# Substitutions in a nanobody directed at a nitroreductase

A lone glutamate sits among the basic, small and nonpolar residues of one surface patch on a nitroreductase from Actinomycetes, the target of this nanobody. All structures and changes in binding described here come from computation, not from measurement.

Target sequence: MTKLRNSWLWLLKNTLNRLTAKLARSGHGPFCLVRHVGRKSGRVYETPIIVAAAPGGFVAELTYGENVNWYRNIVAAGGCELVVGGATHTVTGIDRYPADAGRRAFGFPAVLVLRLLRRNEFRLLRTSD

Starting nanobody: QVQLVESGGGLVQAGGSLRLSCAASGSLSRVLRMGWYRQAPGKQRELVAAIRLNGNIDYADSVKGRFTLSRDNAKNTVYLQMNSLKPEDTAVYYCNVIRGNEYWGQGTQVTVSS

The two are predicted to dock like this:
Amino acid sequence: MTKLRNSWLWLLKNTLNRLTAKLARSGHGPFCLVRHVGRKSGRVYETPIIVAAAPGGFVAELTYGENVNWYRNIVAAGGCELVVGGATHTVTGIDRYPADAGRRAFGFPAVLVLRLLRRNEFRLLRTSD
Amino acid sequence: QVQLVESGGGLVQAGGSLRLSCAASGSLSRVLRMGWYRQAPGKQRELVAAIRLNGNIDYADSVKGRFTLSRDNAKNTVYLQMNSLKPEDTAVYYCNVIRGNEYWGQGTQVTVSS
């Protein structure tokens, strides 16, 4: 049961990641793309994430914490590009964001789901647009 | 669309200096990354120097202290000042800009004779 569930979740996650990246590039679906520069390689990578609009930019939830590569890369570079709805935004600042406000930024009913799942790590990606 | 035109390459004796220029057809403000790569014969293209979005500059270890990257936003131009040149600096130097898309120049040859 657990092994079959883990294998199914892995397959679903990998398939969804490929599909969500494709949809995000086209501006379809709820995902955006973070375009970030590798700390060591200097190459540009694209990672699909979900954001919510907020004053001054977009709020992102750090599902896997601060130690994921896309987040570490944008901190090291002082920003990134964010593709939202097919439009590219330049992110020039990254701020901690209060957990209550972060969950509310995603609106109803997502705010309830974020509370239930105990999602507390949010960042404001400030745009210079 | 950004077009990049390199200039300033050439033949120089070891210990000499060259200044490479990369003129862009569009604004270089708020680019994700911009700078210079080089490729020597039989080797892979490698980073030489690049400016990050926050203005911090990364240099390859082999050029630190000898090369200086700078930019002039009013002229939409990126410069690479190369001092104390060595024969191992011989390569084709490419300007690279990332802003939405990745843009490359045609490359300029730098040859350092011993």

Numbering is sequential along each chain. The glutamate is target E81, on a strand. At the outset, nanobody L32 in CDR1 lies against it and target R35, V37, V44 and C80. CDR2 covers the target's A77–G79 turn, and the backbone of G100 in CDR3 hydrogen-bonds to target R35 and E81. Each step alters the parent sequence, meaning the best nanobody so far.

Step 1. D58→N/I98→V improves predicted binding. In CDR2, D58 has no lasting contact, whereas N58 hydrogen-bonds to the backbone of target R39 and rests against G42. An amide can donate a hydrogen bond to a carbonyl, which a carboxylate cannot. In CDR3, the shorter V98 only grazes target V44, and framework L47 gains contact with target G42. The new bond is a plausible cause, though neither substitution is tested alone. Both enter the parent sequence.

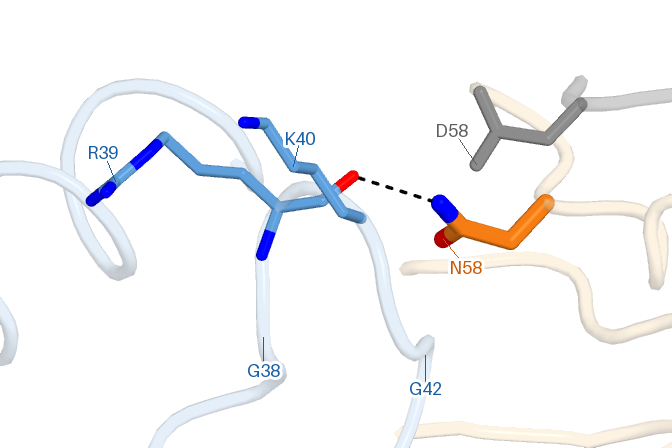
D58→N beside target G38, R39, K40 and G42, with the old side chain gray, the new one orange and the target's residues blue. The close-ups each come from a single predicted structure, whose polar contacts are dashed; a bond that most other predictions lack is treated as absent in the text.

Step 2. R52→F/G100→D is expected to give a much weaker binder. In the parent sequence, R52 of CDR2 lies against target V37 and A77, and the G100 backbone bonds to target R35 and E81. The variant cannot be placed reliably on the target. A rigid ring at 52 or an acid near E81 could be responsible, and neither is kept.

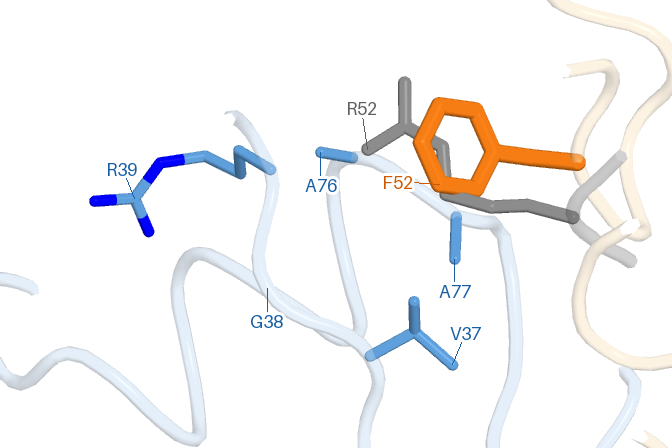
R52→F with target V37, G38, R39, A76 and A77.

Step 3. R30→L/R52→L leaves predicted binding essentially unchanged. In CDR1, L30 gives up the arginine's hydrogen bond to target S128 and only brushes T90, T92 and S128. L52 preserves the contacts with target V37 and A77, suggesting that the arginine's hydrocarbon stem does much of the work there. Nanobody N58 loses contact with target G42. The parent sequence stands.

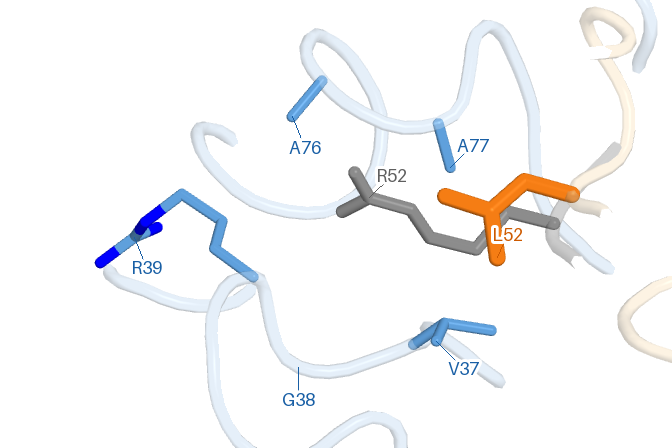
R52→L with target V37, G38, R39, A76 and A77.

Step 4. With R33→Q/R99→K, predicted affinity rises. Q33 in CDR1 keeps the hydrogen bond to the backbone of target G42 and now lies against V37 and G42 instead of V44. K99 in CDR3, like the arginine, just skims target E81. Framework Y37 gains hydrogen bonds to the backbone of target S41 and G42, and L47 shifts from G42 to S41, while nanobody L32 and L53 lose contact with target V44 and C80, respectively. A shorter, neutral residue at 33 may let this basic target loop settle against the framework, although K99 could contribute. Both are carried forward.

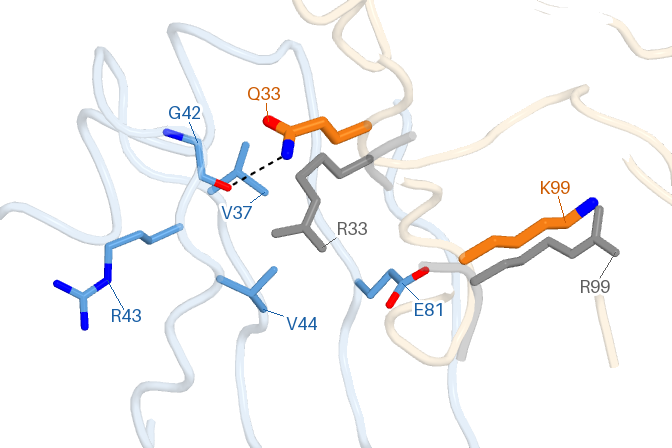
R33→Q/R99→K with target V37, G42, R43, V44 and E81.

Step 5. N56→D/G100→S is computed to be unfavorable. Position 56 in CDR2 scarcely reaches target A76 in either form, and S100 retains the backbone bonds to target R35 and E81. The losses lie elsewhere: nanobody R52 loses its contact with target V37 and a hydrogen bond to the G38 backbone, and L53 loses its backbone bond to target A77. CDR2 appears to be displaced, though by which substitution is unclear. The pair is dropped.

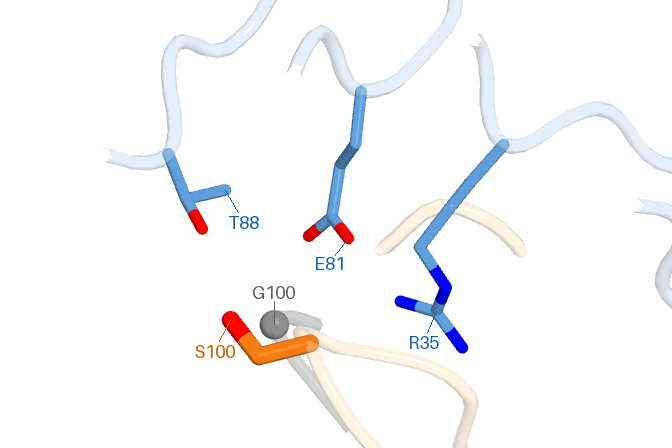
G100→S with target R35, E81 and T88.

Step 6. L53→P makes little difference to predicted binding. L53 in CDR2 makes a backbone bond with target A77 and covers G79, T90 and T92. Proline, which has no amide hydrogen, loses that bond and lies against A77 and G79. Nanobody R52 also loses a bond to the target R39 backbone. In possible compensation, nanobody R30 reaches target T90 and N54 adds a bond to the A77 backbone. Leucine stays.

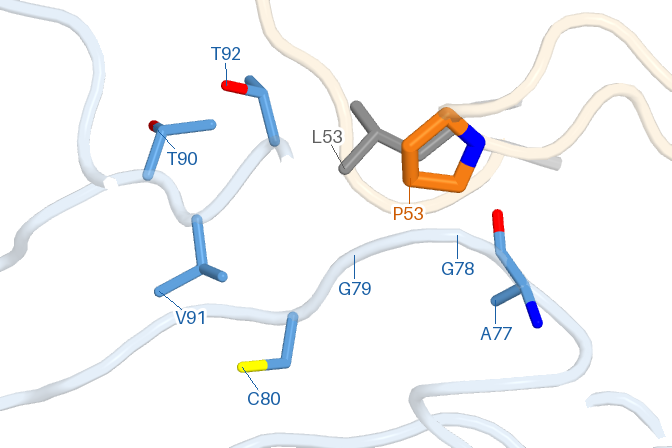
L53→P with target A77–C80 and T90–T92.

Step 7. L53→W is predicted to weaken binding severely. No dependable binding arrangement emerges to replace the leucine's fit against target G79, T90 and T92. As this is the only substitution, the loss belongs to tryptophan, whose broad, rigid ring is probably too large for the space between turn and strand. It is discarded.

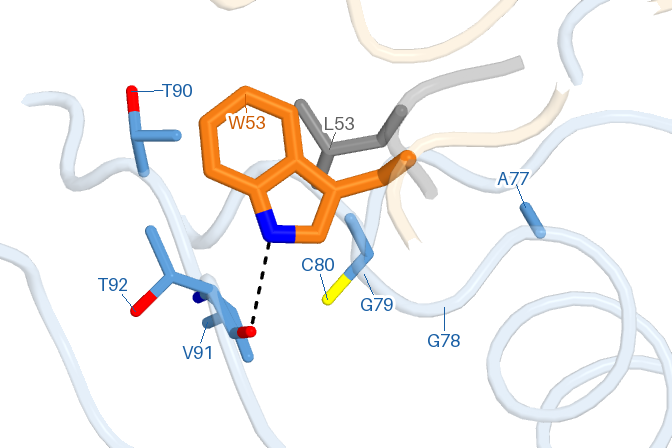
L53→W with target A77–C80 and T90–T92.

Step 8. Under R30→G/L32→N, predicted affinity falls sharply. R30 ordinarily touches target S128, while L32 nestles among target R35, H36, V37, C80 and E81. The variant's position on the target is uncertain. Since R30 was replaceable in step 3, a polar amide in the leucine's sheltered position is the likelier cause, but glycine could also loosen CDR1. Neither is retained.

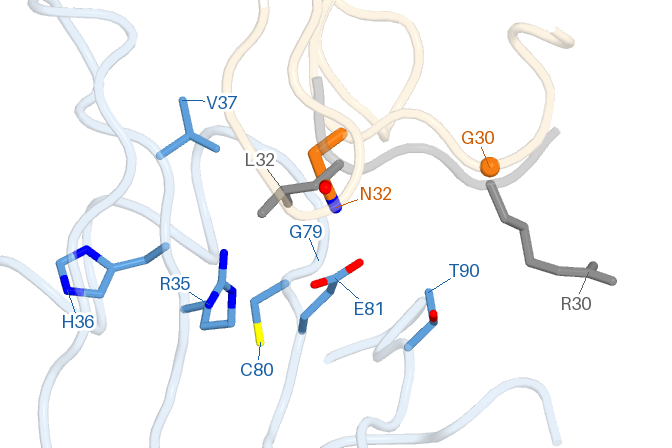
R30→G/L32→N with target R35, H36, V37, G79, C80, E81 and T90.

Step 9. After S29→K, predicted binding is about the same. Neither serine nor lysine at this CDR1 position makes a persistent contact with the target, so the added length and charge presumably go into solvent. The parent sequence keeps S29.

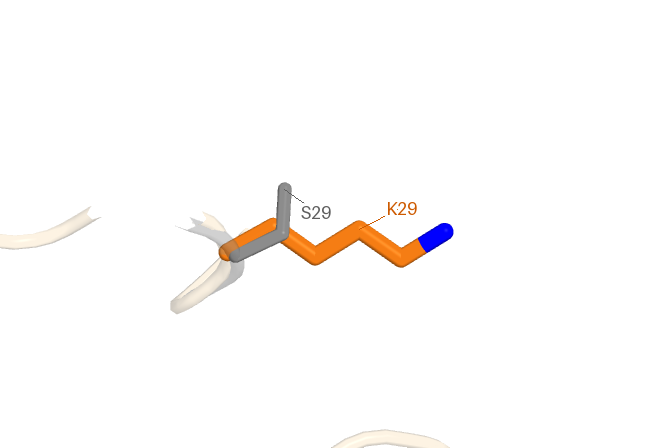
S29→K, with no target residue close enough to be drawn.

Step 10. N54→T/G100→V greatly reduces predicted binding. N54 in CDR2 normally bonds to the backbone of target A76 and A77 and lies against A77 and G78, while G100 bonds to target R35 and E81. No trustworthy model of the new complex results. Asparagine and glycine readily adopt turn conformations that β-branched threonine and valine resist, so either loop may be distorted. Both are set aside.

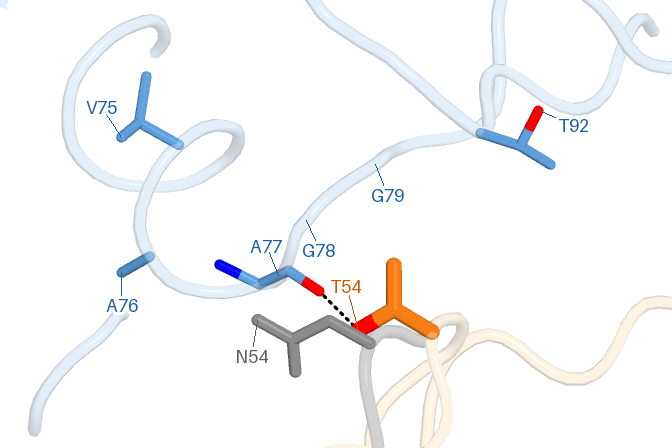
N54→T with target V75–G79 and T92.

Step 11. N101→G is expected to produce a stronger binder. N101 in CDR3 has no regular contact, and G101 comes only lightly against target R35 and E81. Nanobody G100 actually loses its bond to R35, keeping the one to E81. These contacts do not explain the gain, though a second glycine may relieve strain in the turn. G101 joins the parent sequence.

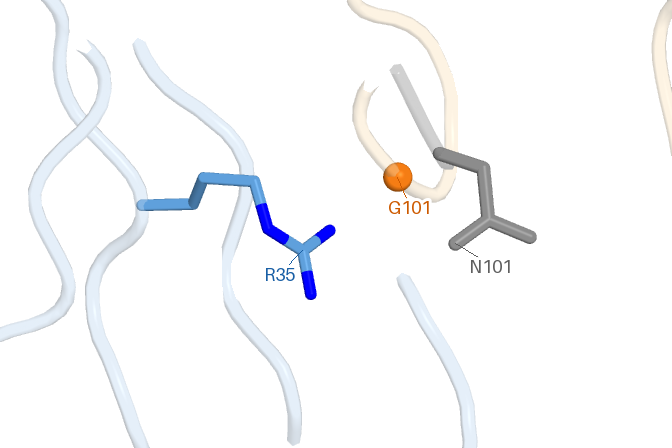
N101→G beside target R35.

Step 12. For L53→I/E102→P, predicted binding is reduced. I53 lies against target G78 and G79 but gives up T90, T92 and the backbone bond to A77, while nanobody N54 gains a bond to the A77 backbone. In CDR3, P102 retains only a trace of the glutamate's contact with target V44, and nanobody Y37 loses its bond to target S41. Proline at 53 tolerated similar losses in step 6, so the substitution at 102 may matter here. The parent sequence is retained.

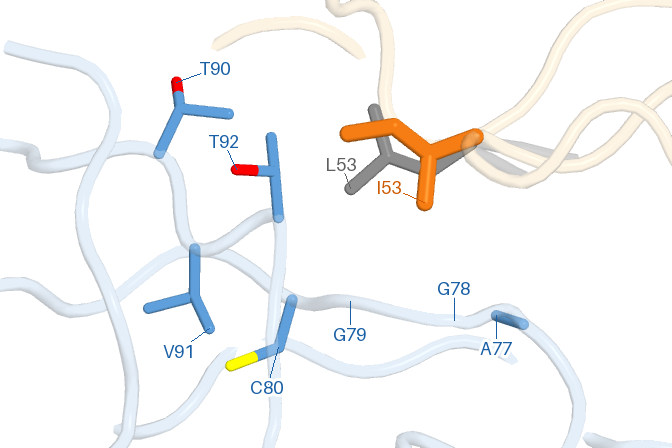
L53→I with target A77–C80 and T90–T92.

Step 13. L53→V/E102→K is computed to be strongly unfavorable. V53, like isoleucine, touches only target G78 and G79. K102 still lies against target V44, but reverses the charge beside a basic surface. Nanobody L32 loses contact with target H36, and Y37 loses its bond to target S41. Repulsion at 102 and β-branching at 53 are both plausible causes, and neither substitution is adopted.

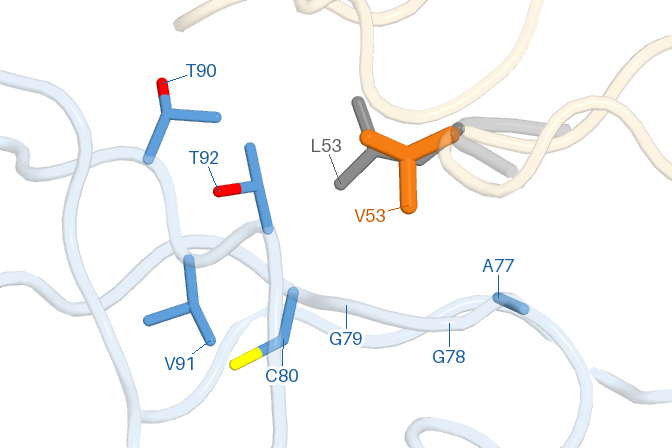
L53→V with target A77–C80 and T90–T92.

Step 14. R52→W/G100→E lowers predicted affinity substantially. W52 lies against target R39, A76 and A77, but loses V37 and the arginine's bonds to the G38 and R39 backbone. E100 keeps its backbone bond to target E81 and reaches T88, at the price of bringing like charges together. Nanobody L32, Q33 and Y37 lose interactions with target E81, G42 and S41, respectively, suggesting that the added bulk shifts the whole interface. The pair is rejected.

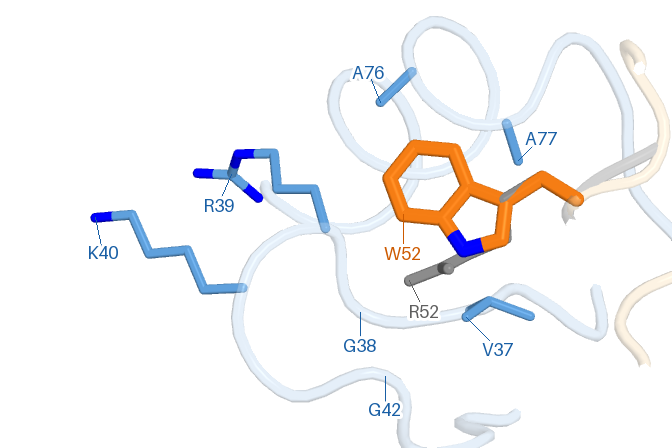
R52→W with target V37–K40, G42, A76 and A77.

Step 15. R30→K/L53→M has no appreciable effect on predicted binding. K30 touches target S128 without the arginine's hydrogen bond. M53 preserves the backbone bond to target A77 and the contacts with G79, T90 and T92, and adds G78. Flexible and nonpolar, methionine seems to fill the space much as leucine does. The parent sequence continues unaltered.

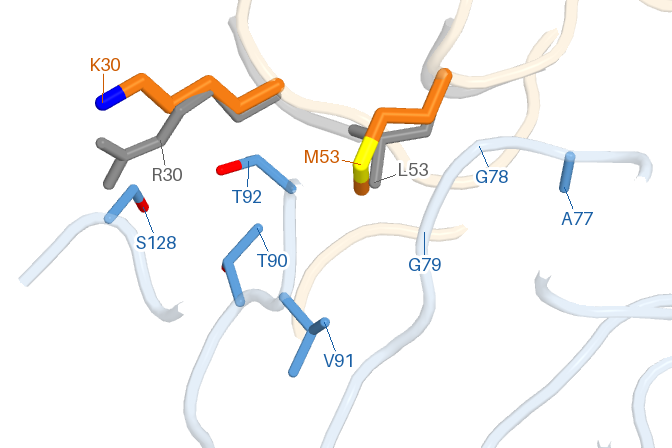
R30→K/L53→M with target A77–G79, T90–T92 and S128.

Step 16. N58→G/G101→D is predicted to weaken binding. G58 has no side chain to bond to the target R39 backbone. D101 loses the glycine's light contact with target R35 and E81, although nanobody G100 regains its bond to R35. The substitutions remove features acquired in steps 1 and 11, and either could account for the decline. N58 and G101 remain.

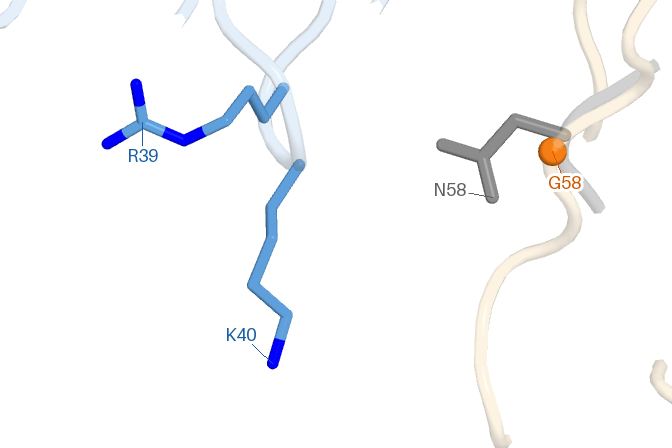
N58→G with target R39 and K40.

Step 17. With K99→I/G100→I, predicted affinity falls steeply. In the parent sequence, K99 skims target E81 and the G100 backbone bonds to it, but the variant has no well-defined placement. Adjacent β-branched residues may distort the CDR3 turn, and a positive charge near E81 is also lost. Neither is kept.

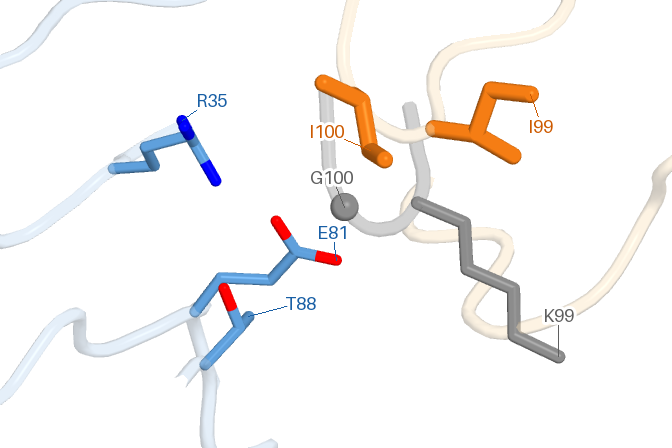
K99→I/G100→I with target R35, E81 and T88.

The best design is the product of step 11, carrying R33→Q/D58→N/I98→V/R99→K/N101→G. It is predicted to bind far more strongly than the starting nanobody, and its interface is modelled with confidence.

Final nanobody: QVQLVESGGGLVQAGGSLRLSCAASGSLSRVLQMGWYRQAPGKQRELVAAIRLNGNINYADSVKGRFTLSRDNAKNTVYLQMNSLKPEDTAVYYCNVVKGGEYWGQGTQVTVSS

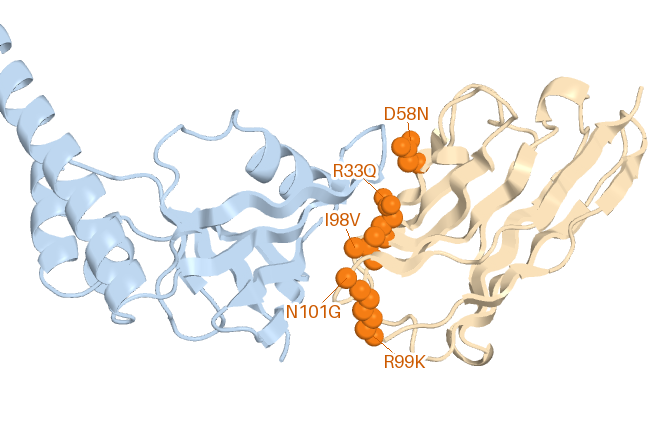
The final complex, with the target pale blue, the nanobody pale orange and the side chains that differ from the start as orange spheres.

The predictions favor a binder that pairs polar groups with the target's exposed backbone and fits modest nonpolar side chains between them. Nanobody Q33, Y37, R52 and N58 bond to the target's G38–G42 segment, N54 holds the turn at target A76 and A77, and L32 occupies the patch around target V37 and C80. Position 53 suits leucine or methionine and tolerates proline. Position 52 suits arginine, with leucine tolerated at an earlier stage. In CDR3, V98 and E102 flank target V44, and glycines at 100 and 101 are favored beside target E81. Positions 29 and 30 appear more permissive.

The clearest thing to avoid is tryptophan at 53. Aromatic residues at 52, β-branched residues at 53 or 54, asparagine at 32, proline or lysine at 102, and the side chains tried at 100 all accompany reduced predicted binding, but each appears only alongside a second substitution, so its own share remains uncertain.